# An antibody Fv against Trichuris muris L-dopachrome isomerase

The antibody covered a largely helical surface of L-dopachrome isomerase from Trichuris muris. Its light chain (LC) lay across helices bearing leucines and alanines among polar side chains, while its heavy chain (HC) reached an adjoining short helix and loop.

Target sequence: MPMITVASSVPADQIPVEFCSLLTDLLAAMLQKPRERVVVHLMSDQRVRVGNSDEPSVVASLSSIGKIGADFNQEHLNQLCSFFRKHLNVSPKNTVVRFVDLIPINVAWNGQLRDK

Starting Fv: VH: DVQLQESGPSLVKPSQTLSLTCSVTGDSIKNQPWSWIRKFPGNRLEYMGYVRYKGLTFYNPSLKSRISITRDTSKNQYYLDLNSVTTEDTATYYCANPNKGYWGQGTLVTVSA VL: DIVLTQSPATLSVTPGNSVSLSCRASQSVFHHVHWYQQKSHESPRLLIKFAFIRQSGIPSRFSGSGSGTDFTLSINSVETEDFGMYFCQQDFTDPETFGGGTKLEIK

Backbone model:
């Protein structure tokens, strides 16, 4: 169950209406998971500050059962940074991503744990 | 039901400015990038640039000194001006939002004396 | 600029047979390659986003694969309506660029 939360100082009216569906497609490709198993949570208009910058910023958390770790995270980051620059006009220097490798028993959806 | 329609002259003389209009129905141009893309004879496609929120633009560096993309949100239209054209600018011009798969029908512009 | 090289330039096929179209990028674009079909006198039609993601209304005989620099569009059991031009496009790095196209034609 891939999940991303995206907290951004970018106002909602500056974000494409298709942002969440496009990000769903990107995560499905990156993590090789079906689109229907991807969750995107966008929080616009947030008070987010990265270091000393007043520039638009993103703090994101990408979690997945597998495909997270040393062999994967840099490629995920490169793609997410490109996506956020393109669709939010946020530079990589103002983008922070937390990666979380999920244990299946700690993830639930549709009334069931994902320990299968 | 999103429709994009290009309009403008089909013939432009060298050294003049090529000016095109894209009329968009079924979606607002305010908050998304809206692009111009052209297809040369021989099927080569070139991404020209876009206009987005607050009129911010991106221009392909190959065109940067000659291209202007503007918009009028009250008419839900955006525009291409390409200055100092040559016969090499002969192409079919499309307005598009390629990320969503929206393209106009294209308009052939011939640059010739 | 990232150069996308498509091969072959022309591919002749009998309907019912399967084909693969190649797109190679001059540097890594990860999964940020998208595939379009353009039939004569029509505007381009988006088939596949992000190398793998078939768009709504696109038949299941179309599929995409690859990452990094090497990408493939596969058409299983080609139908007569599939003939036309196919382009790959990258949007990982500005400016966005397109491949030179592969013409799929009847044998």
């Amino acid at each position: 169950m891939p999940m991303i939360t995206v907290a951004s100082s970018v106002p909602a009216d500056q974000i494409p209406v298709e942002f969440c569906s496009l990000l769903t497609d990107l995560l499905a490709a990156m993590l090789q998971k079906p689109r229907e198993r991807v969750v995107v949570h966008l929080m616009s208009d947030q008070r987010v500050r990265v270091g000393n910058s007043d520039e638009p910023s993103v703090v994101a958390s990408l979690s997945s059962i597998g495909k997270i770790g040393a062999d994967f995270n840099q490629e995920h980051l490169n793609q997410l940074c490109s996506f956020f620059r393109k669709h939010l006009n946020v530079s990589p220097k103002n983008t922070v991503v937390r990666f979380v490798d999920l244990i299946p028993i700690n993830v639930a959806w549709n009334g069931q744990l994902r320990d299968k | 039901d999103v429709q994009l329609q290009e309009s403008g002259p089909s013939l432009v003389k060298p050294s003049q400015t090529l000016s095109l209009t894209c009329s968009v129905t079924g979606d607002s141009i305010k908050n998304q990038p809206w692009s111009w893309i052209r297809k040369f004879p021989g099927n080569r496609l070139e991404y020209m640039g876009y206009v987005r929120y607050k009129g911010l633009t991106f221009y392909n560096p190959s065109l940067k000194s000659r291209i202007s993309i503007t918009r009028d949100t009250s008419k839900n239209q955006y525009y291409l001006d390409l200055n100092s054209v040559t016969t090499e600018d002969t192409a079919t011009y499309y307005c598009a939002n390629p990320n969503k798969g929206y393209w106009g029908q294209g308009t052939l512009v011939t640059v010739s004396a | 600029d990232i150069v996308l090289t498509q091969s072959p330039a022309t591919l002749s096929v009998t309907p019912g047979n399967s084909v693969s179209l190649s797109c190679r990028a001059s540097q890594s674009v990860f999964h940020h390659v998208h595939w379009y079909q353009q039939k004569s006198h029509e505007s381009p039609r988006l088939l596949i986003k992000f190398a793998f993601i078939r768009q709504s209304g696109i038949p299941s005989r179309f599929s995409g694969s690859g990452s990094g620099t090497d990408f493939t569009l596969s058409i299983n059991s080609v139908e007569t309506e599939d003939f036309g031009m196919y382009f790959c496009q990258q949007d990982f790095t500005d400016p966005e660029t397109f491949g030179g196209g592969t013409k799929l034609e009847i044998k």

Numbering runs sequentially along each chain; binder residues are marked HC or LC, and unmarked residues belong to the target. All structures and effects came from computing and comparing models, not from measurement.

## The Q79 helix and the P16 loop

The first mutant combined LC F30->L, LC H32->Y and LC F50->Y. LC F30 had rested on E75, N78 and Q79, LC H32 had touched L26 and hydrogen-bonded to Q79, and LC F50 had covered D25 and L26. The predicted loss was large. The mutant could not be placed reliably on the target, so no contact or single mutation could be blamed.

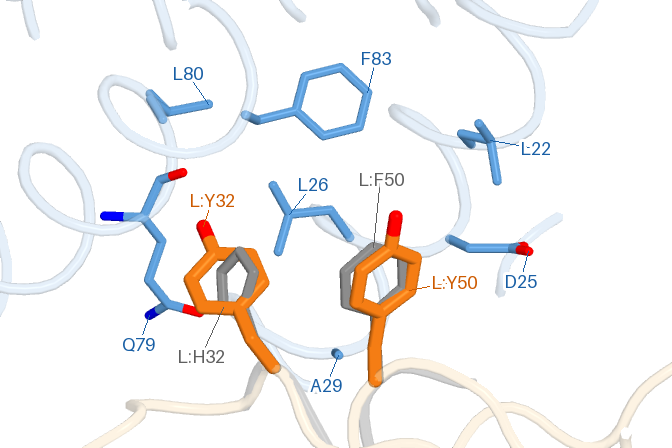
LC H32->Y and LC F50->Y are overlaid on the earlier pose near D25, L26 and Q79, with old side chains gray, new ones orange and target residues blue. Dashes in these pictures mark polar contacts in a single prediction; only those that persist from model to model count as bonds in the text.

LC H31->Q replaced a histidine that touched A29 and hydrogen-bonded to Q79. This mutant was predicted to bind worse than the starting design. Glutamine still reached A29 but lost the hydrogen bond, the likely cost.

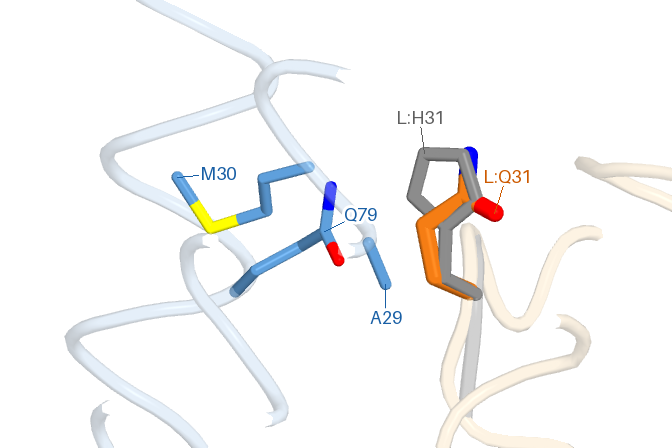
LC H31->Q is shown with A29, M30 and Q79.

HC P33->F altered a CDR-H1 proline with no steady target contact. Predicted affinity was higher, and this became the best design so far. The ring lay against P16 and H87, probably filling unused space between the loop and the helix. Nearby, HC R52 gained a hydrogen bond to the Q14 backbone, and HC N99 switched its bond from K86 to E18.

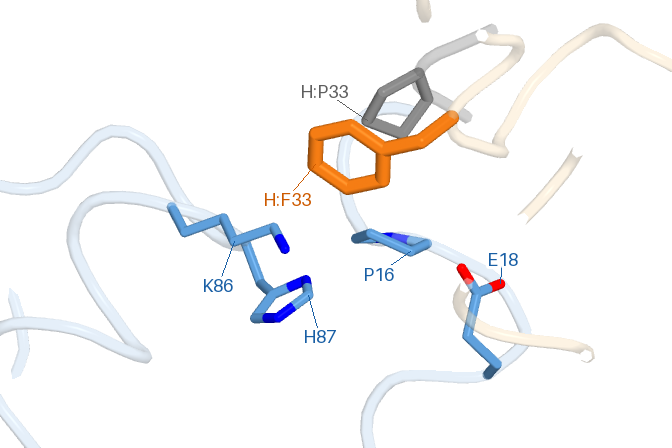
HC P33->F is shown with P16, E18, K86 and H87.

The next mutant carried HC N31->T, HC N99->H and LC R54->Q. HC N31 had bonded to the backbone of D13, I15 and V17, HC N99 had bonded to E18 and touched L22, and the LC R54 backbone had bonded to R35. The combination was expected to hurt and was dropped. HC T31 merely touched D13 and HC H99 moved to H87, while LC Q54 kept its bond. The missing HC hydrogen bonds plausibly explained the loss, though no mutation was isolated.

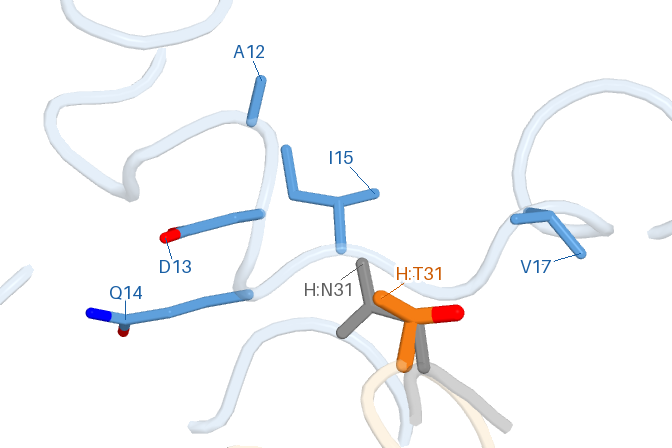
HC N31->T is shown with D13, I15 and V17.

LC H32->F changed the histidine that lay against L26 and Q79 and bonded to the latter. It brought a predicted gain and was carried forward. Phenylalanine kept both neighbours without the hydrogen bond, and LC F50 gained contact with L22. A nonpolar ring probably suited this leucine patch. The earlier tyrosine here had come with two other mutations, so its hydroxyl could not be judged.

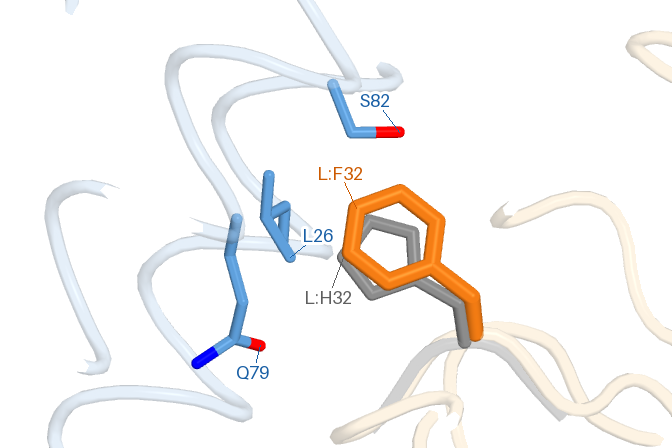
LC H32->F is shown with L26, Q79 and S82.

LC F30->Y, LC H31->S and LC I53->L came together. LC F30 had covered E75, N78 and Q79, LC H31 had engaged A29 and Q79, and LC I53 had touched D25 and A28. Predicted affinity was far lower than for the best design so far. Tyrosine added a bond to N78, leucine kept the same partners, and serine held Q79 but left A29. Elsewhere, the HC N99 bond to H87 and the LC D91 salt bridge to K86 disappeared. These modest changes did not readily explain so large a loss.

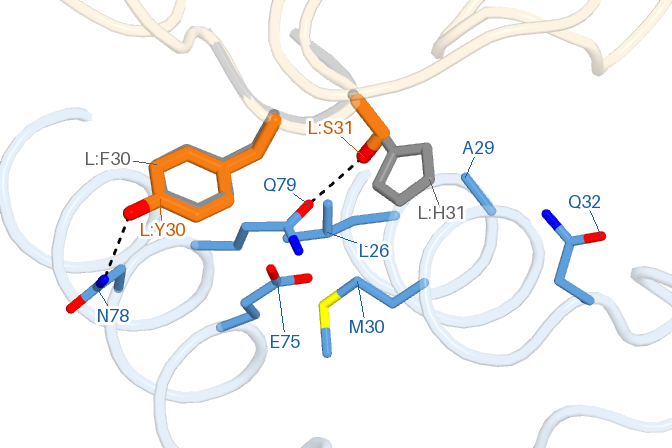
LC F30->Y and LC H31->S are shown with A29, E75, N78 and Q79.

## The rim at R35, Q14 and S82

LC R54->L replaced an arginine whose backbone bonded to R35. Predicted affinity was about the same, and the mutation was not kept. The bond survived, presumably because it needed no particular side chain.

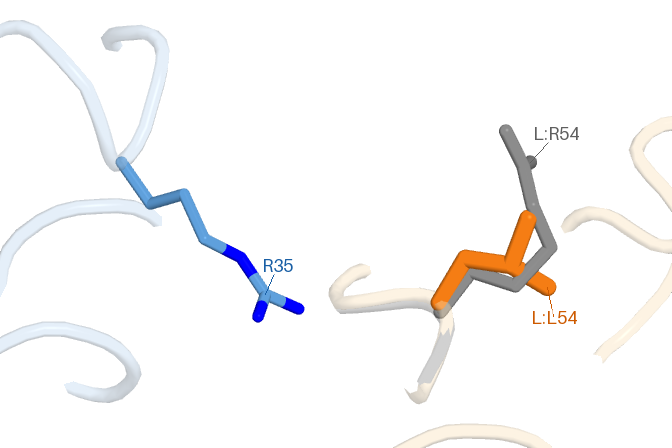
LC R54->L is shown with R35.

HC Y53->H put a smaller ring where tyrosine had leaned on Q14. It was expected neither to help nor to hurt. Histidine touched Q14 too, apparently an adequate substitute.

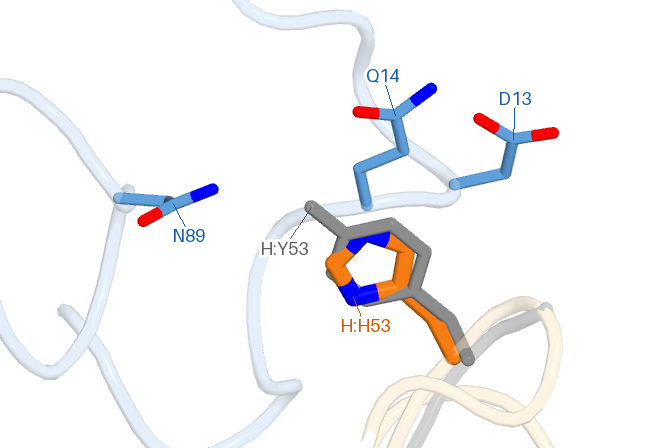
HC Y53->H is shown with D13, Q14 and N89.

HC Y53->L exchanged the same tyrosine beside Q14 for an aliphatic residue. Again, predicted binding hardly moved. Leucine reached Q14, I15 and P16, and HC K54 formed a salt bridge with D13, but lost links to H87 and K86 may have offset these additions.

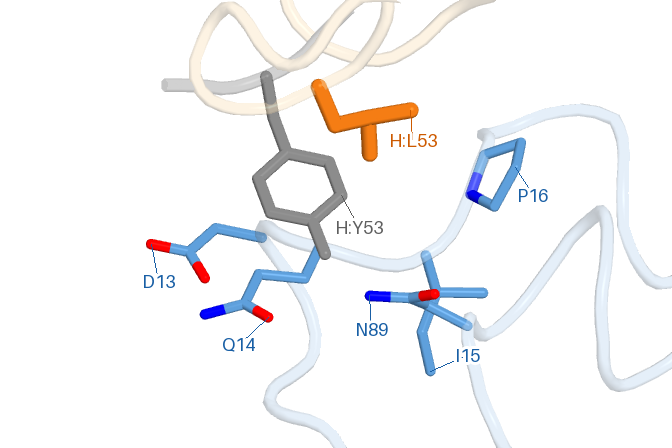
HC Y53->L is shown with D13, Q14, I15 and P16.

LC F92->Y added a hydroxyl to a residue that rested on S82 and bonded to it through its own backbone. The mutant was predicted to bind about equally well, leaving the best design so far unchanged. Both contacts persisted, and the hydroxyl seemed to find no partner.

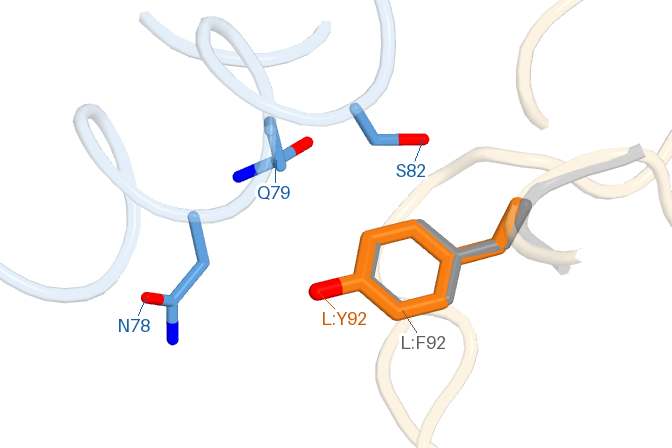
LC F92->Y is shown with N78, Q79 and S82.

## The helix from E18 to A29 and its flanks

HC Q32->S, HC K100->R and LC F52->V changed residues touching V17, E18 and A29, respectively. This mutant was expected to be a stronger binder, and all three mutations were retained. Serine hydrogen-bonded to E18, arginine and valine kept their predecessors' partners, and HC N31 gained a bond to the A12 backbone. The new bonds may have outweighed those lost by HC N99 and LC D91, but no single mutation could be credited.

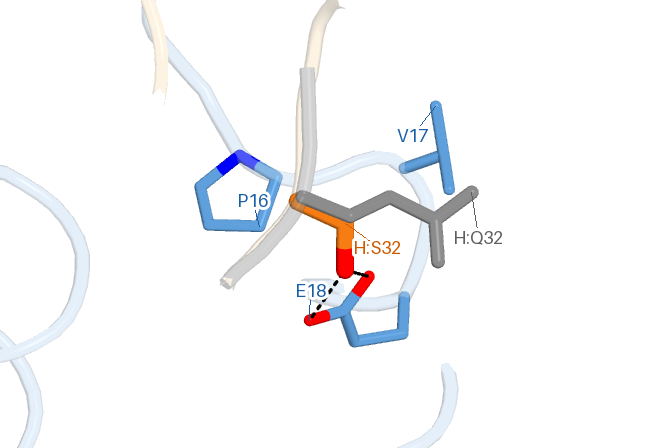
HC Q32->S is shown with P16, V17 and E18.

LC R54->G removed the side chain from the residue bonded to R35. No appreciable gain or loss was predicted. Glycine kept the bond, as glutamine and leucine had, supporting a purely backbone role.

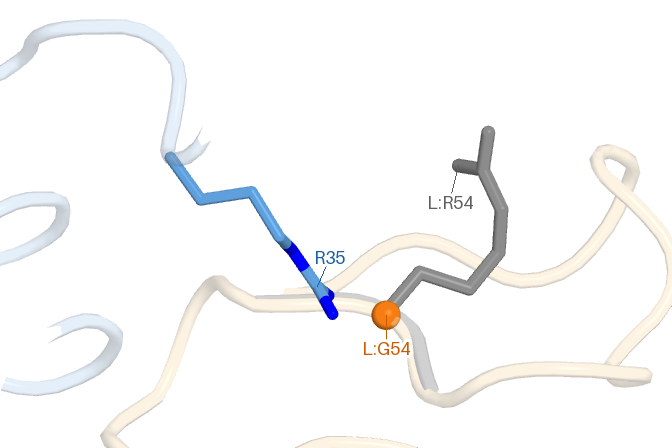
LC R54->G is shown with R35.

Another mutant joined HC Y50->I, HC K54->R and the framework mutation LC K49->I. The old residues had, respectively, touched K86, grazed Q14 and rested on L22. Predicted affinity stayed roughly level. HC I50 lost steady contact, HC R54 still only brushed Q14, and LC I49 shifted to D25. New LC packing on S82 and F83 perhaps balanced the loss of three HC N31 hydrogen bonds.

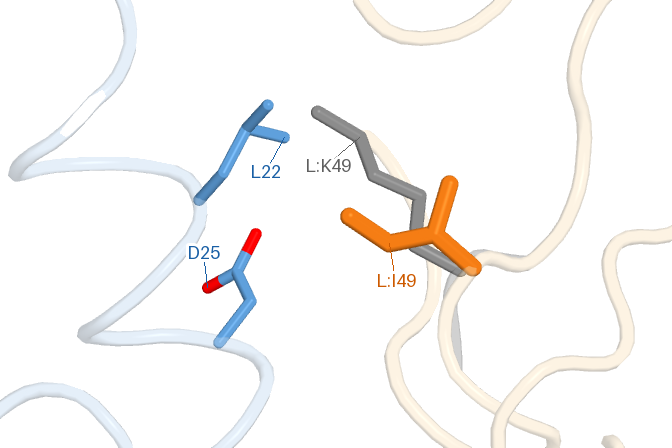
LC K49->I is shown with L22 and D25.

LC H31->T revisited the histidine that touched A29 and bonded to Q79. Binding was predicted to be similar. Threonine preserved both roles, whereas glutamine and serine had each kept only one, which may explain why it was tolerated.

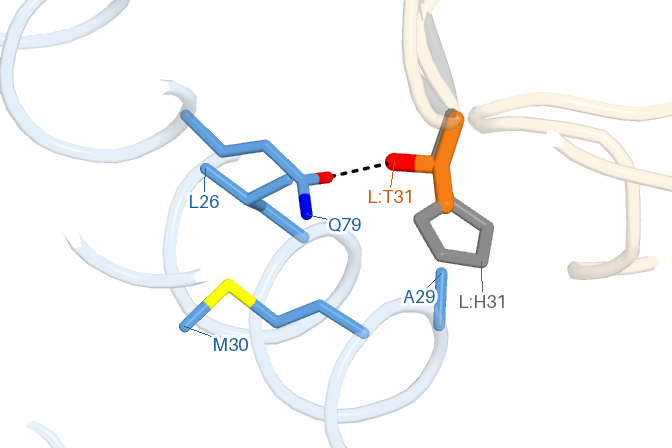
LC H31->T is shown with L26, A29, M30 and Q79.

HC Y53->T placed a small polar residue where the ring met Q14. Predicted affinity was essentially unchanged. Threonine touched Q14 and bonded to its backbone, and HC K54 paired with D13, but HC N31 lost bonds to the target backbone, possibly an even trade.

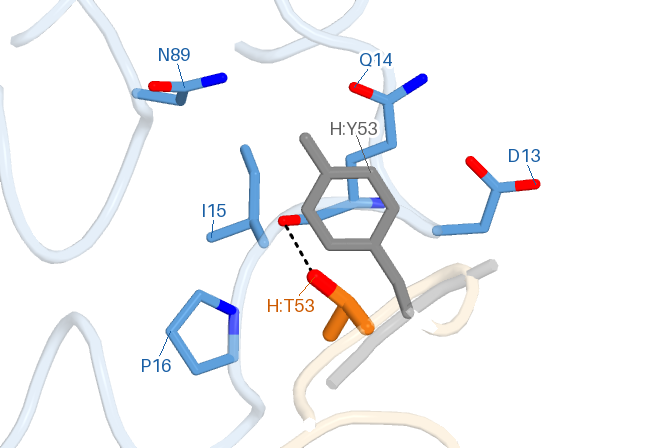
HC Y53->T is shown with D13, Q14, I15 and P16.

## The whole interface

The best design overall carried HC Q32->S, HC P33->F, HC K100->R, LC H32->F and LC F52->V, and was predicted to bind far better than the starting Fv.

Final Fv: VH: DVQLQESGPSLVKPSQTLSLTCSVTGDSIKNSFWSWIRKFPGNRLEYMGYVRYKGLTFYNPSLKSRISITRDTSKNQYYLDLNSVTTEDTATYYCANPNRGYWGQGTLVTVSA VL: DIVLTQSPATLSVTPGNSVSLSCRASQSVFHFVHWYQQKSHESPRLLIKFAVIRQSGIPSRFSGSGSGTDFTLSINSVETEDFGMYFCQQDFTDPETFGGGTKLEIK

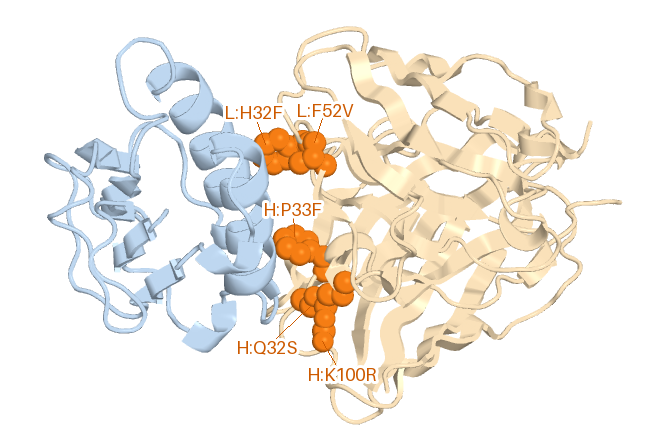
The final complex is shown with the target pale blue, the binder pale orange and the mutated side chains as orange spheres.

The predictions favored nonpolar rings at HC 33, against P16 and H87, and at LC 32, against L26 and Q79. At LC 31 they favored histidine or threonine, which both touched A29 and bonded to Q79. HC S32, HC R100 and LC V52 were supported only as a set. The best model also had HC N31 and HC R52 bonding to the target backbone, LC F30 and LC F50 covering the helices, and acidic LC D94 and LC E96 pairing with K86.

HC 53 and LC 54 tolerated varied side chains, and LC 92 accepted tyrosine, all without predicted benefit. The predictions argued against glutamine at LC 31, against the combination that replaced HC N31 and HC N99, and most strongly against the two that altered LC F30 along with other LC contacts on the helices.